Researcher: The target is a response regulator from Alphaproteobacteria, possibly just one domain: MTSEETRAEAPGGADCVLVAEGEVLIRMVIAQYLRDCGYKVIEAATTDEAVAVLEHPDFSVQVVLSDAEMRGRLDGFGFAQWVRQHKPGLPVILVGSPVRAAEAAADLCDDGPMVEKPYEPQIVVDRIRRLLAARPRPK

The starting binder is a 65-residue minibinder: QRRLRRFKRIFLEVFKRYFESKGLSERAVELFNKFAEEFERREFENISELFRFFMEFLEEFEKLL

Predicted starting complex, target first:
């Protein structure tokens, strides 16, 4: 775990989800649902904010839950591709509606940080599972 | 049904927290209290139904902001 300058995230603690959702109430509901089940959550209202979080050295994010209809220089699809290019191995769950986002959050709570069956090939889910299992420390 | 109960509670908590920060008129508080009573009693079959009910309330509530 990082040093004391990462106070927003507990040392040796829970996995962190980045929730990228433009609608404030939906984002707050999703974030609270995940926090209630033990996740740390960082919220982003735009793709610009989401990129800034992922580039910040003090934040350690284990999974991204992103809305496809994001605002910013990138939309949600562009953001997912940016993550694939700049943060290989970081799973991204891309959802097309508030209902799907809620279902993904519930699955994360029930099943742990396994990627919800994405609209992308299953290989992403398997890669995430393998990466988590291979790490010597809990996430 | 466990997921639905959690979402119901969280929706009410989040809504209250968000709008208290903005300062609510007496009419807005009355509308929220009436909604909260009905929302608590209502049995939803799925997350989609719950979200639809809440979003319809938001449309009416925003007219009071």
């Amino acid at each position: 775990m990082t040093s004391e300058e990462t106070r927003a995230e507990a040392p040796g603690g829970a996995d962190c989800v980045l929730v990228a959702e433009g609608e404030v109430l939906i984002r707050m509901v999703i974030a609270q649902y995940l926090r209630d089940c033990g996740y740390k959550v960082i919220e982003a209202a735009t793709t610009d904010e989401a990129v800034a979080v992922l580039e910040h050295p003090d934040f350690s994010v284990q999974v991204v839950l992103s809305d496809a209809e994001m605002r910013g220089r990138l939309d949600g699809f562009g953001f997912a591709q940016w993550v694939r290019q700049h943060k290989p191995g970081l799973p991204v769950i891309l959802v097309g509606s508030p209902v799907r986002a809620a279902e993904a959050a519930a699955d994360l709570c029930d099943d742990g940080p396994m990627v919800e069956k994405p609209y992308e090939p299953q290989i992403v889910v398997d890669r995430i599972r393998r990466l988590l299992a291979a790490r010597p420390r809990p996430k | 049904q466990r997921r639905l109960r959690r979402f119901k509670r969280i929706f009410l908590e989040v809504f209250k927290r968000y709008f208290e920060s903005k300062g609510l008129s007496e009419r807005a508080v009355e509308l929220f209290n009436k909604f909260a009573e009905e929302f608590e009693r209502r049995e939803f079959e799925n997350i989609s139904e719950l979200f639809r009910f809440f979003m319809e309330f938001l449309e009416e509530f925003e007219k009071l902001l």

Where does it sit?

Modeller: Its helices 1 and 3 cover a helical face of the target, with nonpolar L25, I26, V29 and A102 flanked by Y33 and acidic D36, D107 and D110. All structures and binding changes here come from computation, not measurement. Each mutant is built on, and compared with, the best design so far, the reference. Mutations are always in the binder, and the partners named are the target's.

Researcher: Start with R3N, Y18F and F19G. R3 touches A106 and forms salt bridges with D107 and D110, Y18 covers V24, L25 and M28, and F19 meets L25. Is this mutant predicted to bind worse?

Modeller: Yes, far worse. N3 hydrogen-bonds to Y33 but has no charge for the aspartates, F18 keeps only L25, and G19 contacts nothing. Lost charge pairing and a helix-weakening glycine may both matter.

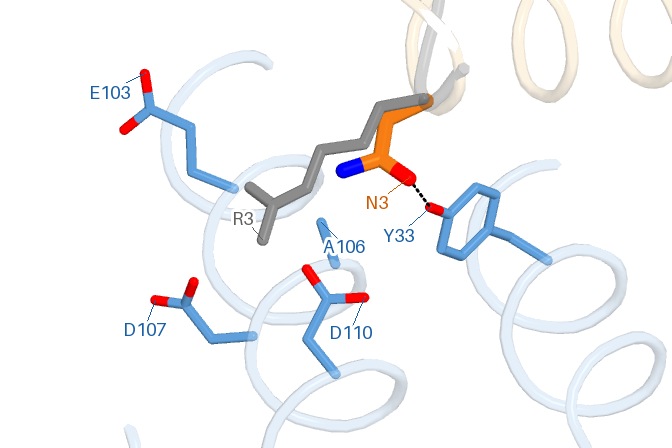
R3N near the target's Y33, D107 and D110, with the old side chain gray, the new one orange and target residues blue. Each close-up shows one of several predicted models, with close polar atoms joined by dashes; the text goes by what most predictions agree on, which may be fewer bonds.

Researcher: Next, R3H, I10V, F11L and L58M. Besides R3's salt bridges, I10 touches V29, Q32 and Y33, F11 touches V29, and L58 touches L25. How does predicted binding change?

Modeller: It erodes. The nonpolar replacements keep their partners, while H3 trades the salt bridges for hydrogen bonds to Y33 and D110. Mostly neutral histidine probably suits this acidic patch less well.

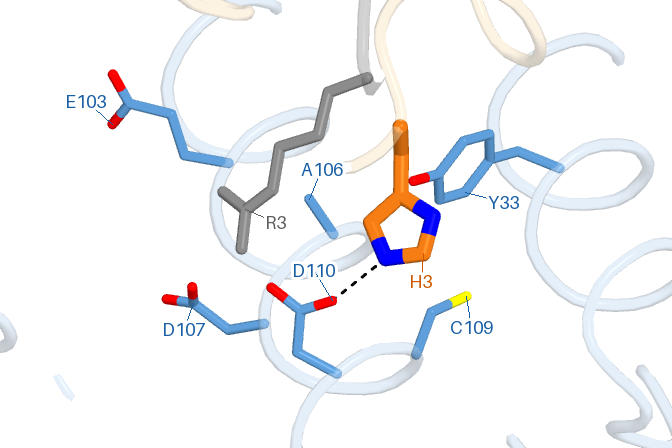
R3H beside the target's Y33, D107 and D110.

Researcher: R2H, F7L, Y18F and L58V? R2 has no lasting partner, F7 lies against V29, Y33 and A102, and Y18 and L58 share L25. Briefly, the forecast?

Modeller: Impaired binding. L7 loses V29, F18 loses M28, V58 only grazes L25, and H2 stays free. Smaller side chains probably leave the nonpolar surface less well covered.

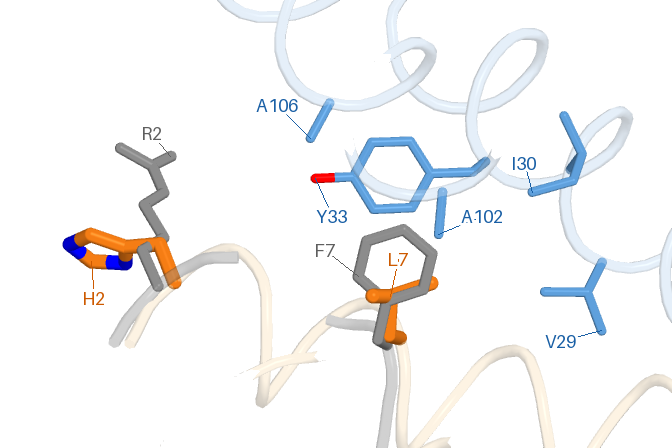
F7L and R2H, with the target's V29, Y33 and A102.

Researcher: Take R6G, F7V, R17P and S48G. R6 hydrogen-bonds to Y33's backbone, F7 rests on its ring, R17 hydrogen-bonds to Q32, and S48 touches V99. Is weaker binding expected?

Modeller: Yes, much weaker, with no reliable placement of the binder. Glycine and proline could destabilize both contacting helices.

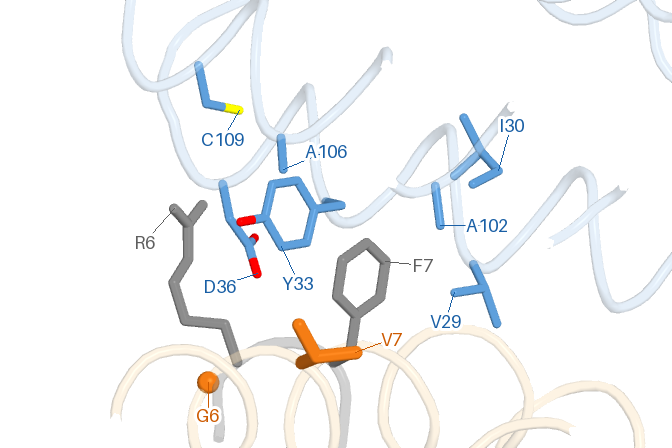
F7V and R6G overlaid on the reference pose, near the target's V29, Y33 and D36.

Researcher: Now R3V, R9S, I10L and Y18F. R3 and R9 pair with aspartates, R9's being D36, while I10 and Y18 cover the stretch from V24 to Y33. What happens to computed binding?

Modeller: It drops sharply. V3 touches only Y33, S9 has no partner, L10 loses V29 and F18 loses M28. Binder R6 picks up D36, apparently too little to offset the lost salt bridges and packing.

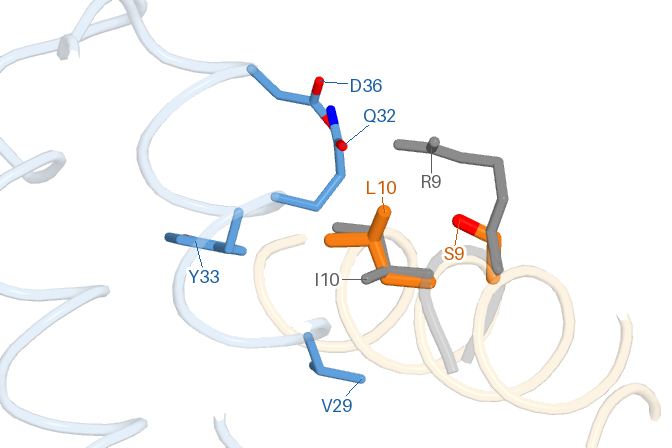
I10L and R9S beside the target's V29, Q32, Y33 and D36.

Researcher: R3K, V14Y and F51L alter the aspartates' partner, the valine on M28 and V29, and the ring on I26, P98, V99 and A102. The prediction, briefly?

Modeller: Greatly impaired binding, and no trustworthy pose. Tyrosine may crowd position 14 and leucine underfill 51, but contacts cannot confirm that.

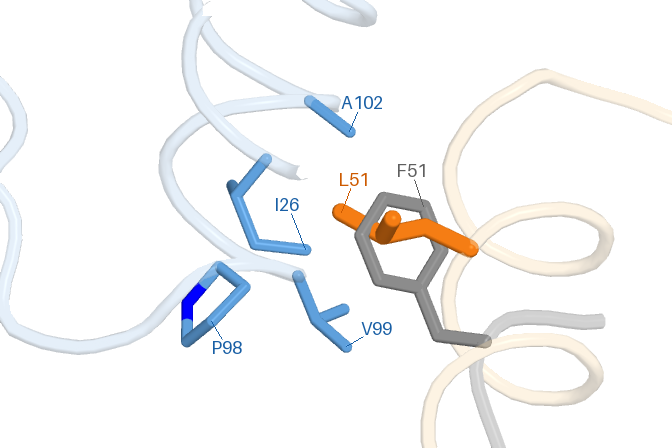
F51L with the target's I26, P98, V99 and A102.

Researcher: With R3M, R6L, V14A and F19P, the old partners include D107 and D110, Y33, M28 and V29, and L25, respectively. Is modelled binding worse?

Modeller: Yes, by a wide margin, and the pose is uncertain. Removing two positive charges near an acidic edge and putting proline in a helix are plausible causes.

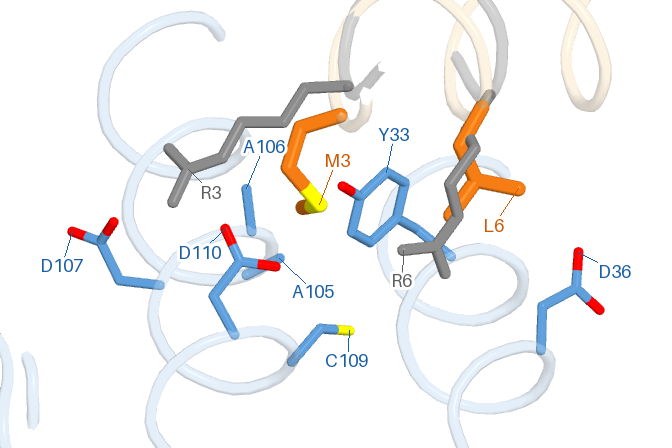
R3M and R6L superimposed on the reference pose, near the target's Y33, D107 and D110.

Researcher: Consider L31F, E40D, I47M and M55E. Binder L31 and E40 are off the interface, I47 touches E103, and M55 brushes I26. How does predicted binding respond?

Modeller: It stays about level, so the reference stands. M47 shifts to V99 and A102, and the others have no partners. These positions seem to tolerate such swaps.

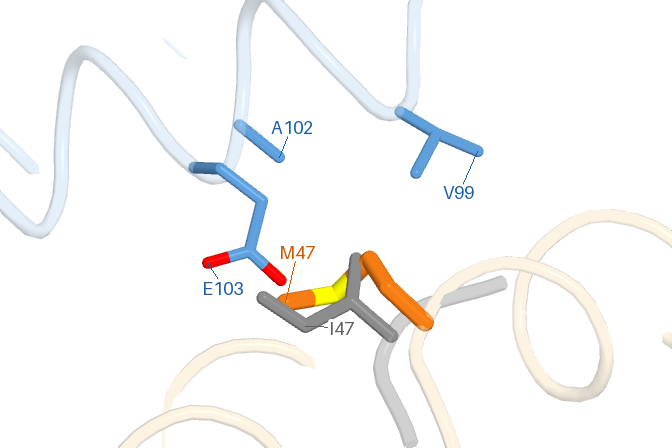
I47M beside the target's V99, A102 and E103.

Researcher: R3N, R6I, R9H and Y18M replace the arginines facing D107, D110, Y33 and D36, plus the ring over V24, L25 and M28. In short, the expected effect?

Modeller: Binding is badly impaired, with no dependable pose. Helix 1 probably loses much of its attraction to the aspartates.

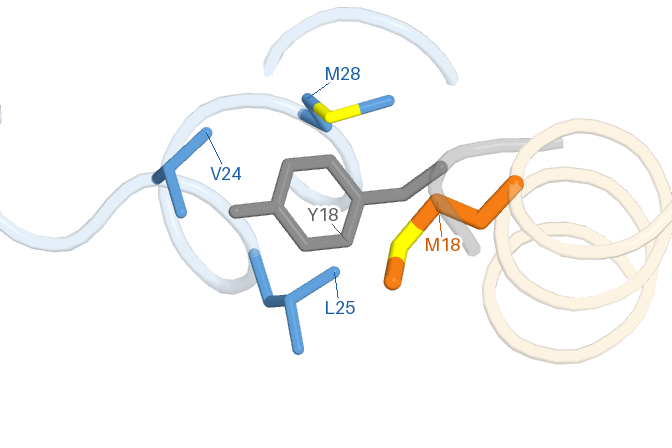
Y18M overlaid on the reference pose, with the target's V24, L25 and M28.

Researcher: Then R3P, V14F, R17L and F19N, whose originals meet the aspartates, M28 and V29, Q32, and L25. Should we expect weaker binding?

Modeller: Yes, far weaker, and the placement is unresolved. Proline and leucine cannot reproduce the arginines' polar bonds, and phenylalanine may be too bulky at 14.

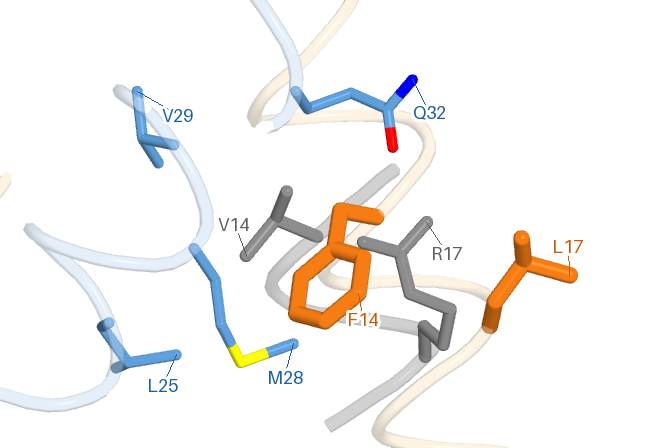
V14F and R17L laid over the reference pose, near the target's M28, V29 and Q32.

Researcher: R3Y, F7Y, I10L and R17W? R3 pairs with the aspartates, F7 and I10 share V29 and Y33, and R17 bonds to Q32. What do they do to computed binding?

Modeller: They erode it severely, leaving no credible pose. R3's charge is gone again, and a hydroxyl at 7 may be awkward in nonpolar surroundings.

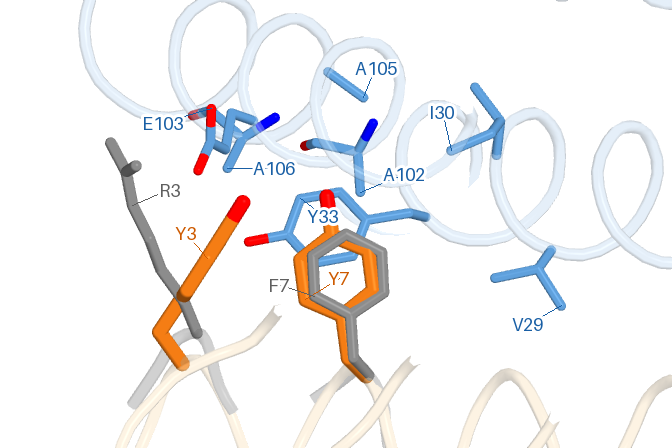
F7Y and R3Y superimposed on the reference pose, by the target's Y33, A102 and A106.

Researcher: R2H, N33E, E45K and F53A all change binder residues without a lasting target contact. Briefly, the prediction?

Modeller: Improved binding, so all four carry into a new reference. H2 hydrogen-bonds to D110, and the others stay unengaged. That bond may help, but it is absent from the earlier R2H mutant, so the contacts don't settle the cause.

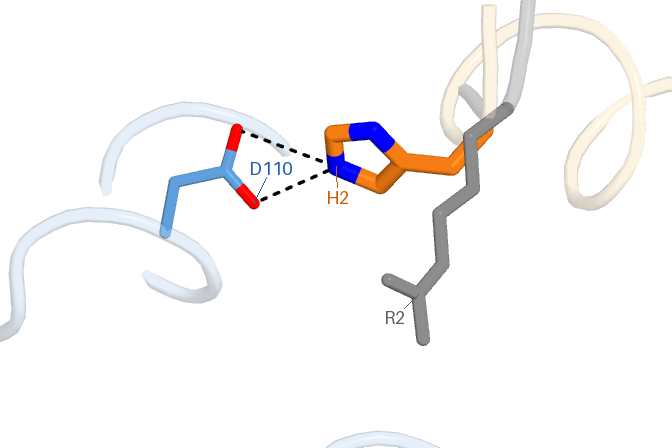
R2H beside the target's D110.

Researcher: Next come I10Y, R17K, F19Y and L58I. I10 touches V29, Q32 and Y33, R17 bonds to Q32, and F19 and L58 meet L25. Is predicted binding worse?

Modeller: Yes, worse. Y10 hydrogen-bonds to D36 but leaves V29, K17 loses Q32, and Y19 and I58 keep L25. The R9–D36 and H2–D110 links also vanish, so the new bond probably comes at too high a price.

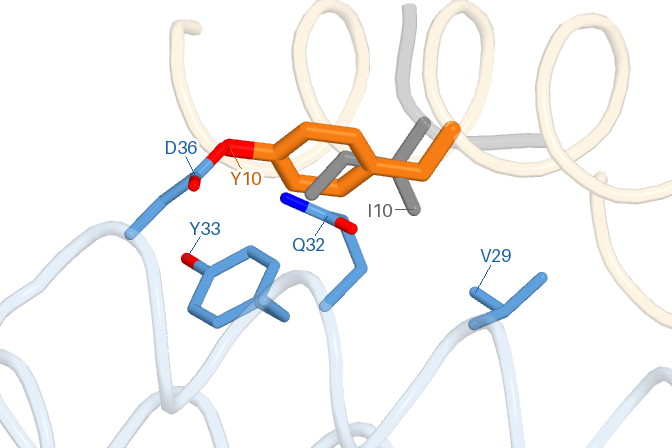
I10Y with the target's V29, Q32, Y33 and D36.

Researcher: R3K, F7G and F11V change the partner of D107 and D110 and two rings on V29. How does modelled binding move?

Modeller: It falls steeply. K3 pairs only with D110, G7 scarcely reaches Y33, and V11 skims V29, which binder I10 also leaves. Stripping both rings probably hollows out the interface.

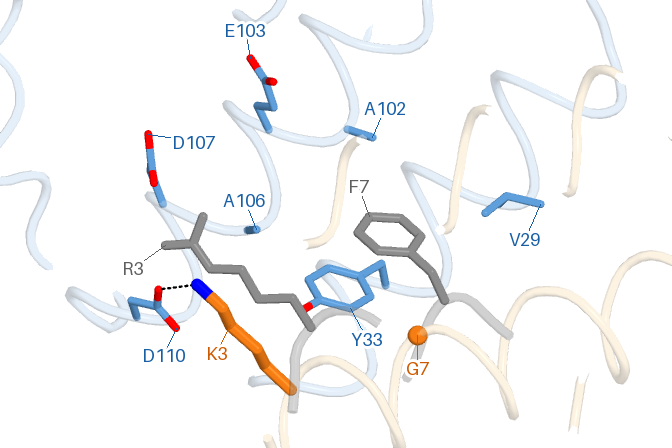
R3K and F7G near the target's V29, Y33, D107 and D110.

Researcher: Now F11V, Y18F and E62K. F11 touches V29, Y18 covers V24, L25 and M28, and E62 has no partner. The forecast, in brief?

Modeller: Binding improves, and all three join the reference. K62 forms a salt bridge with E23, V11 keeps V29, and F18 keeps L25. Binder F15 and F54 gain L25 and F51 gains I30, while F19 and S48 loosen. The charge reversal plausibly helps, though no mutant isolates it. F11V and Y18F also occur in losing mutants, so context seems to matter.

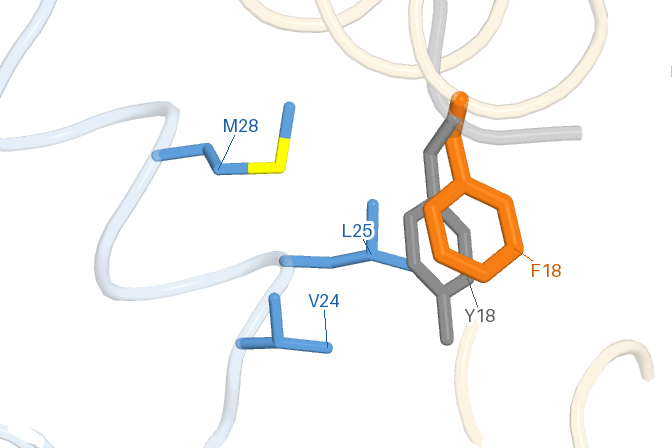
Y18F beside the target's V24, L25 and M28.

Researcher: What about I47Q, S48K and F51M? I47 touches E103, S48 grazes V99, and F51 now meets I30, P98 and A102. Is binding expected to weaken?

Modeller: Yes, greatly. Q47 makes only glancing contacts, K48 rests on V99, and M51 reaches P98 and V99 but loses I30 and A102. Flexible methionine probably fills that space less well than a ring.

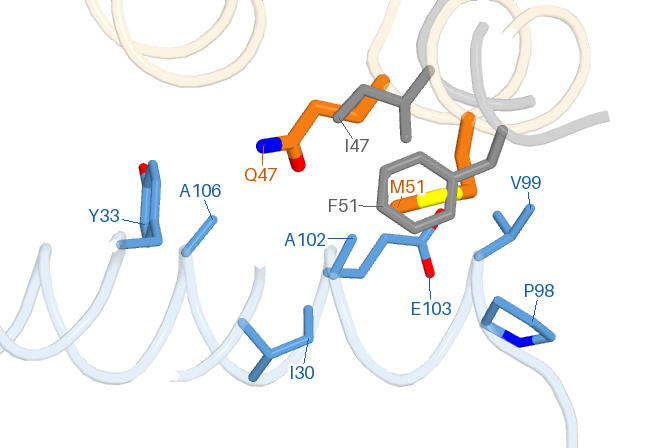
F51M and I47Q among the target's I30, P98, V99, A102 and E103.

Researcher: Take V11L, R17I and L58K. V11 touches V29, R17 bonds to Q32, and L58 now meets E23, L25 and I26. How does predicted binding change?

Modeller: It erodes. L11 keeps V29, I17 loses Q32, and K58 pairs with E23 but leaves I26. Binder F51 and F54 also shed contacts, suggesting that the salt bridge doesn't repay the lost packing.

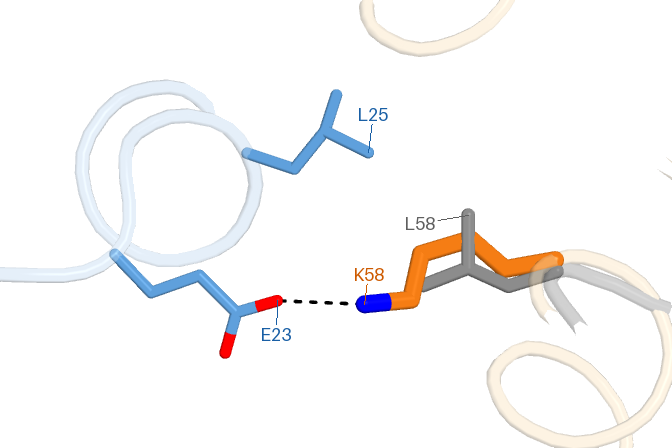
L58K near the target's E23 and L25, with the old binder overlaid on the new pose.

Researcher: And F7V, V11I and K62M? F7 lies against V29, Y33 and A102, V11 touches V29, and K62 pairs with E23. Briefly, the computed result?

Modeller: Heavily impaired binding. V7 keeps only Y33, I11 retains V29, M62 merely brushes E23, and binder R3 loses D107. Lost bulk and lost charge pairing probably add up.

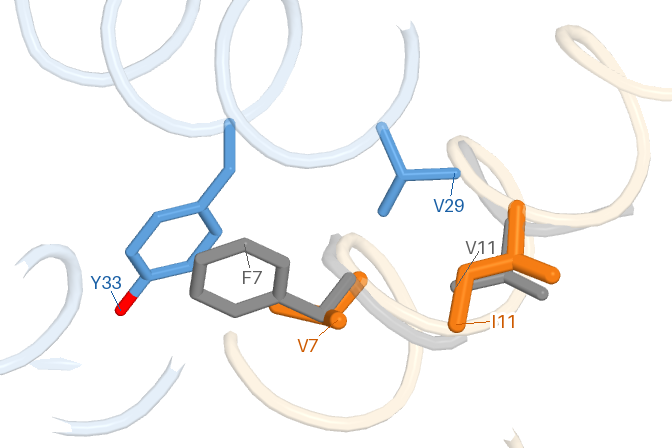
F7V and V11I by the target's V29 and Y33, with the old binder overlaid on the new pose.

Researcher: Which design is best overall?

Modeller: The one carrying R2H, F11V, Y18F, N33E, E45K, F53A and E62K. It is predicted to bind better than the start, with a confidently modelled interface, although the H2–D110 bond does not persist: QHRLRRFKRIVLEVFKRFFESKGLSERAVELFEKFAEEFERREFKNISELFRAFMEFLEEFKKLL

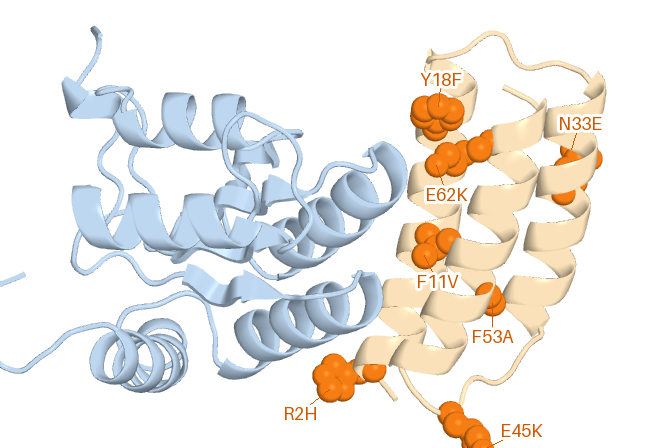
The final complex, target pale blue and binder pale orange, with side chains that differ from the start as orange spheres.

Researcher: So what does this target want?

Modeller: The predictions favor a nonpolar center with positive charges at its edges, though grouped mutations make each position's role an inference. In the binder's center, they favor phenylalanine at 7 against V29, Y33 and A102, and at 51 against I30, P98 and A102. Compact I10 and V14 cover V29, while L58 and the rings at 15, 18, 54 and 61 surround L25. Position 11 accepts valine, and 47 tolerates methionine.

At the edges, they favor binder R3 for D107 and D110, R6 for Y33, R17 for Q32, and K62 for E23. They disfavor replacing those arginines, shrinking F7 or F51, putting rings at 10 or 14, trading L58's packing for charge, and placing glycine or proline in the contacting helices.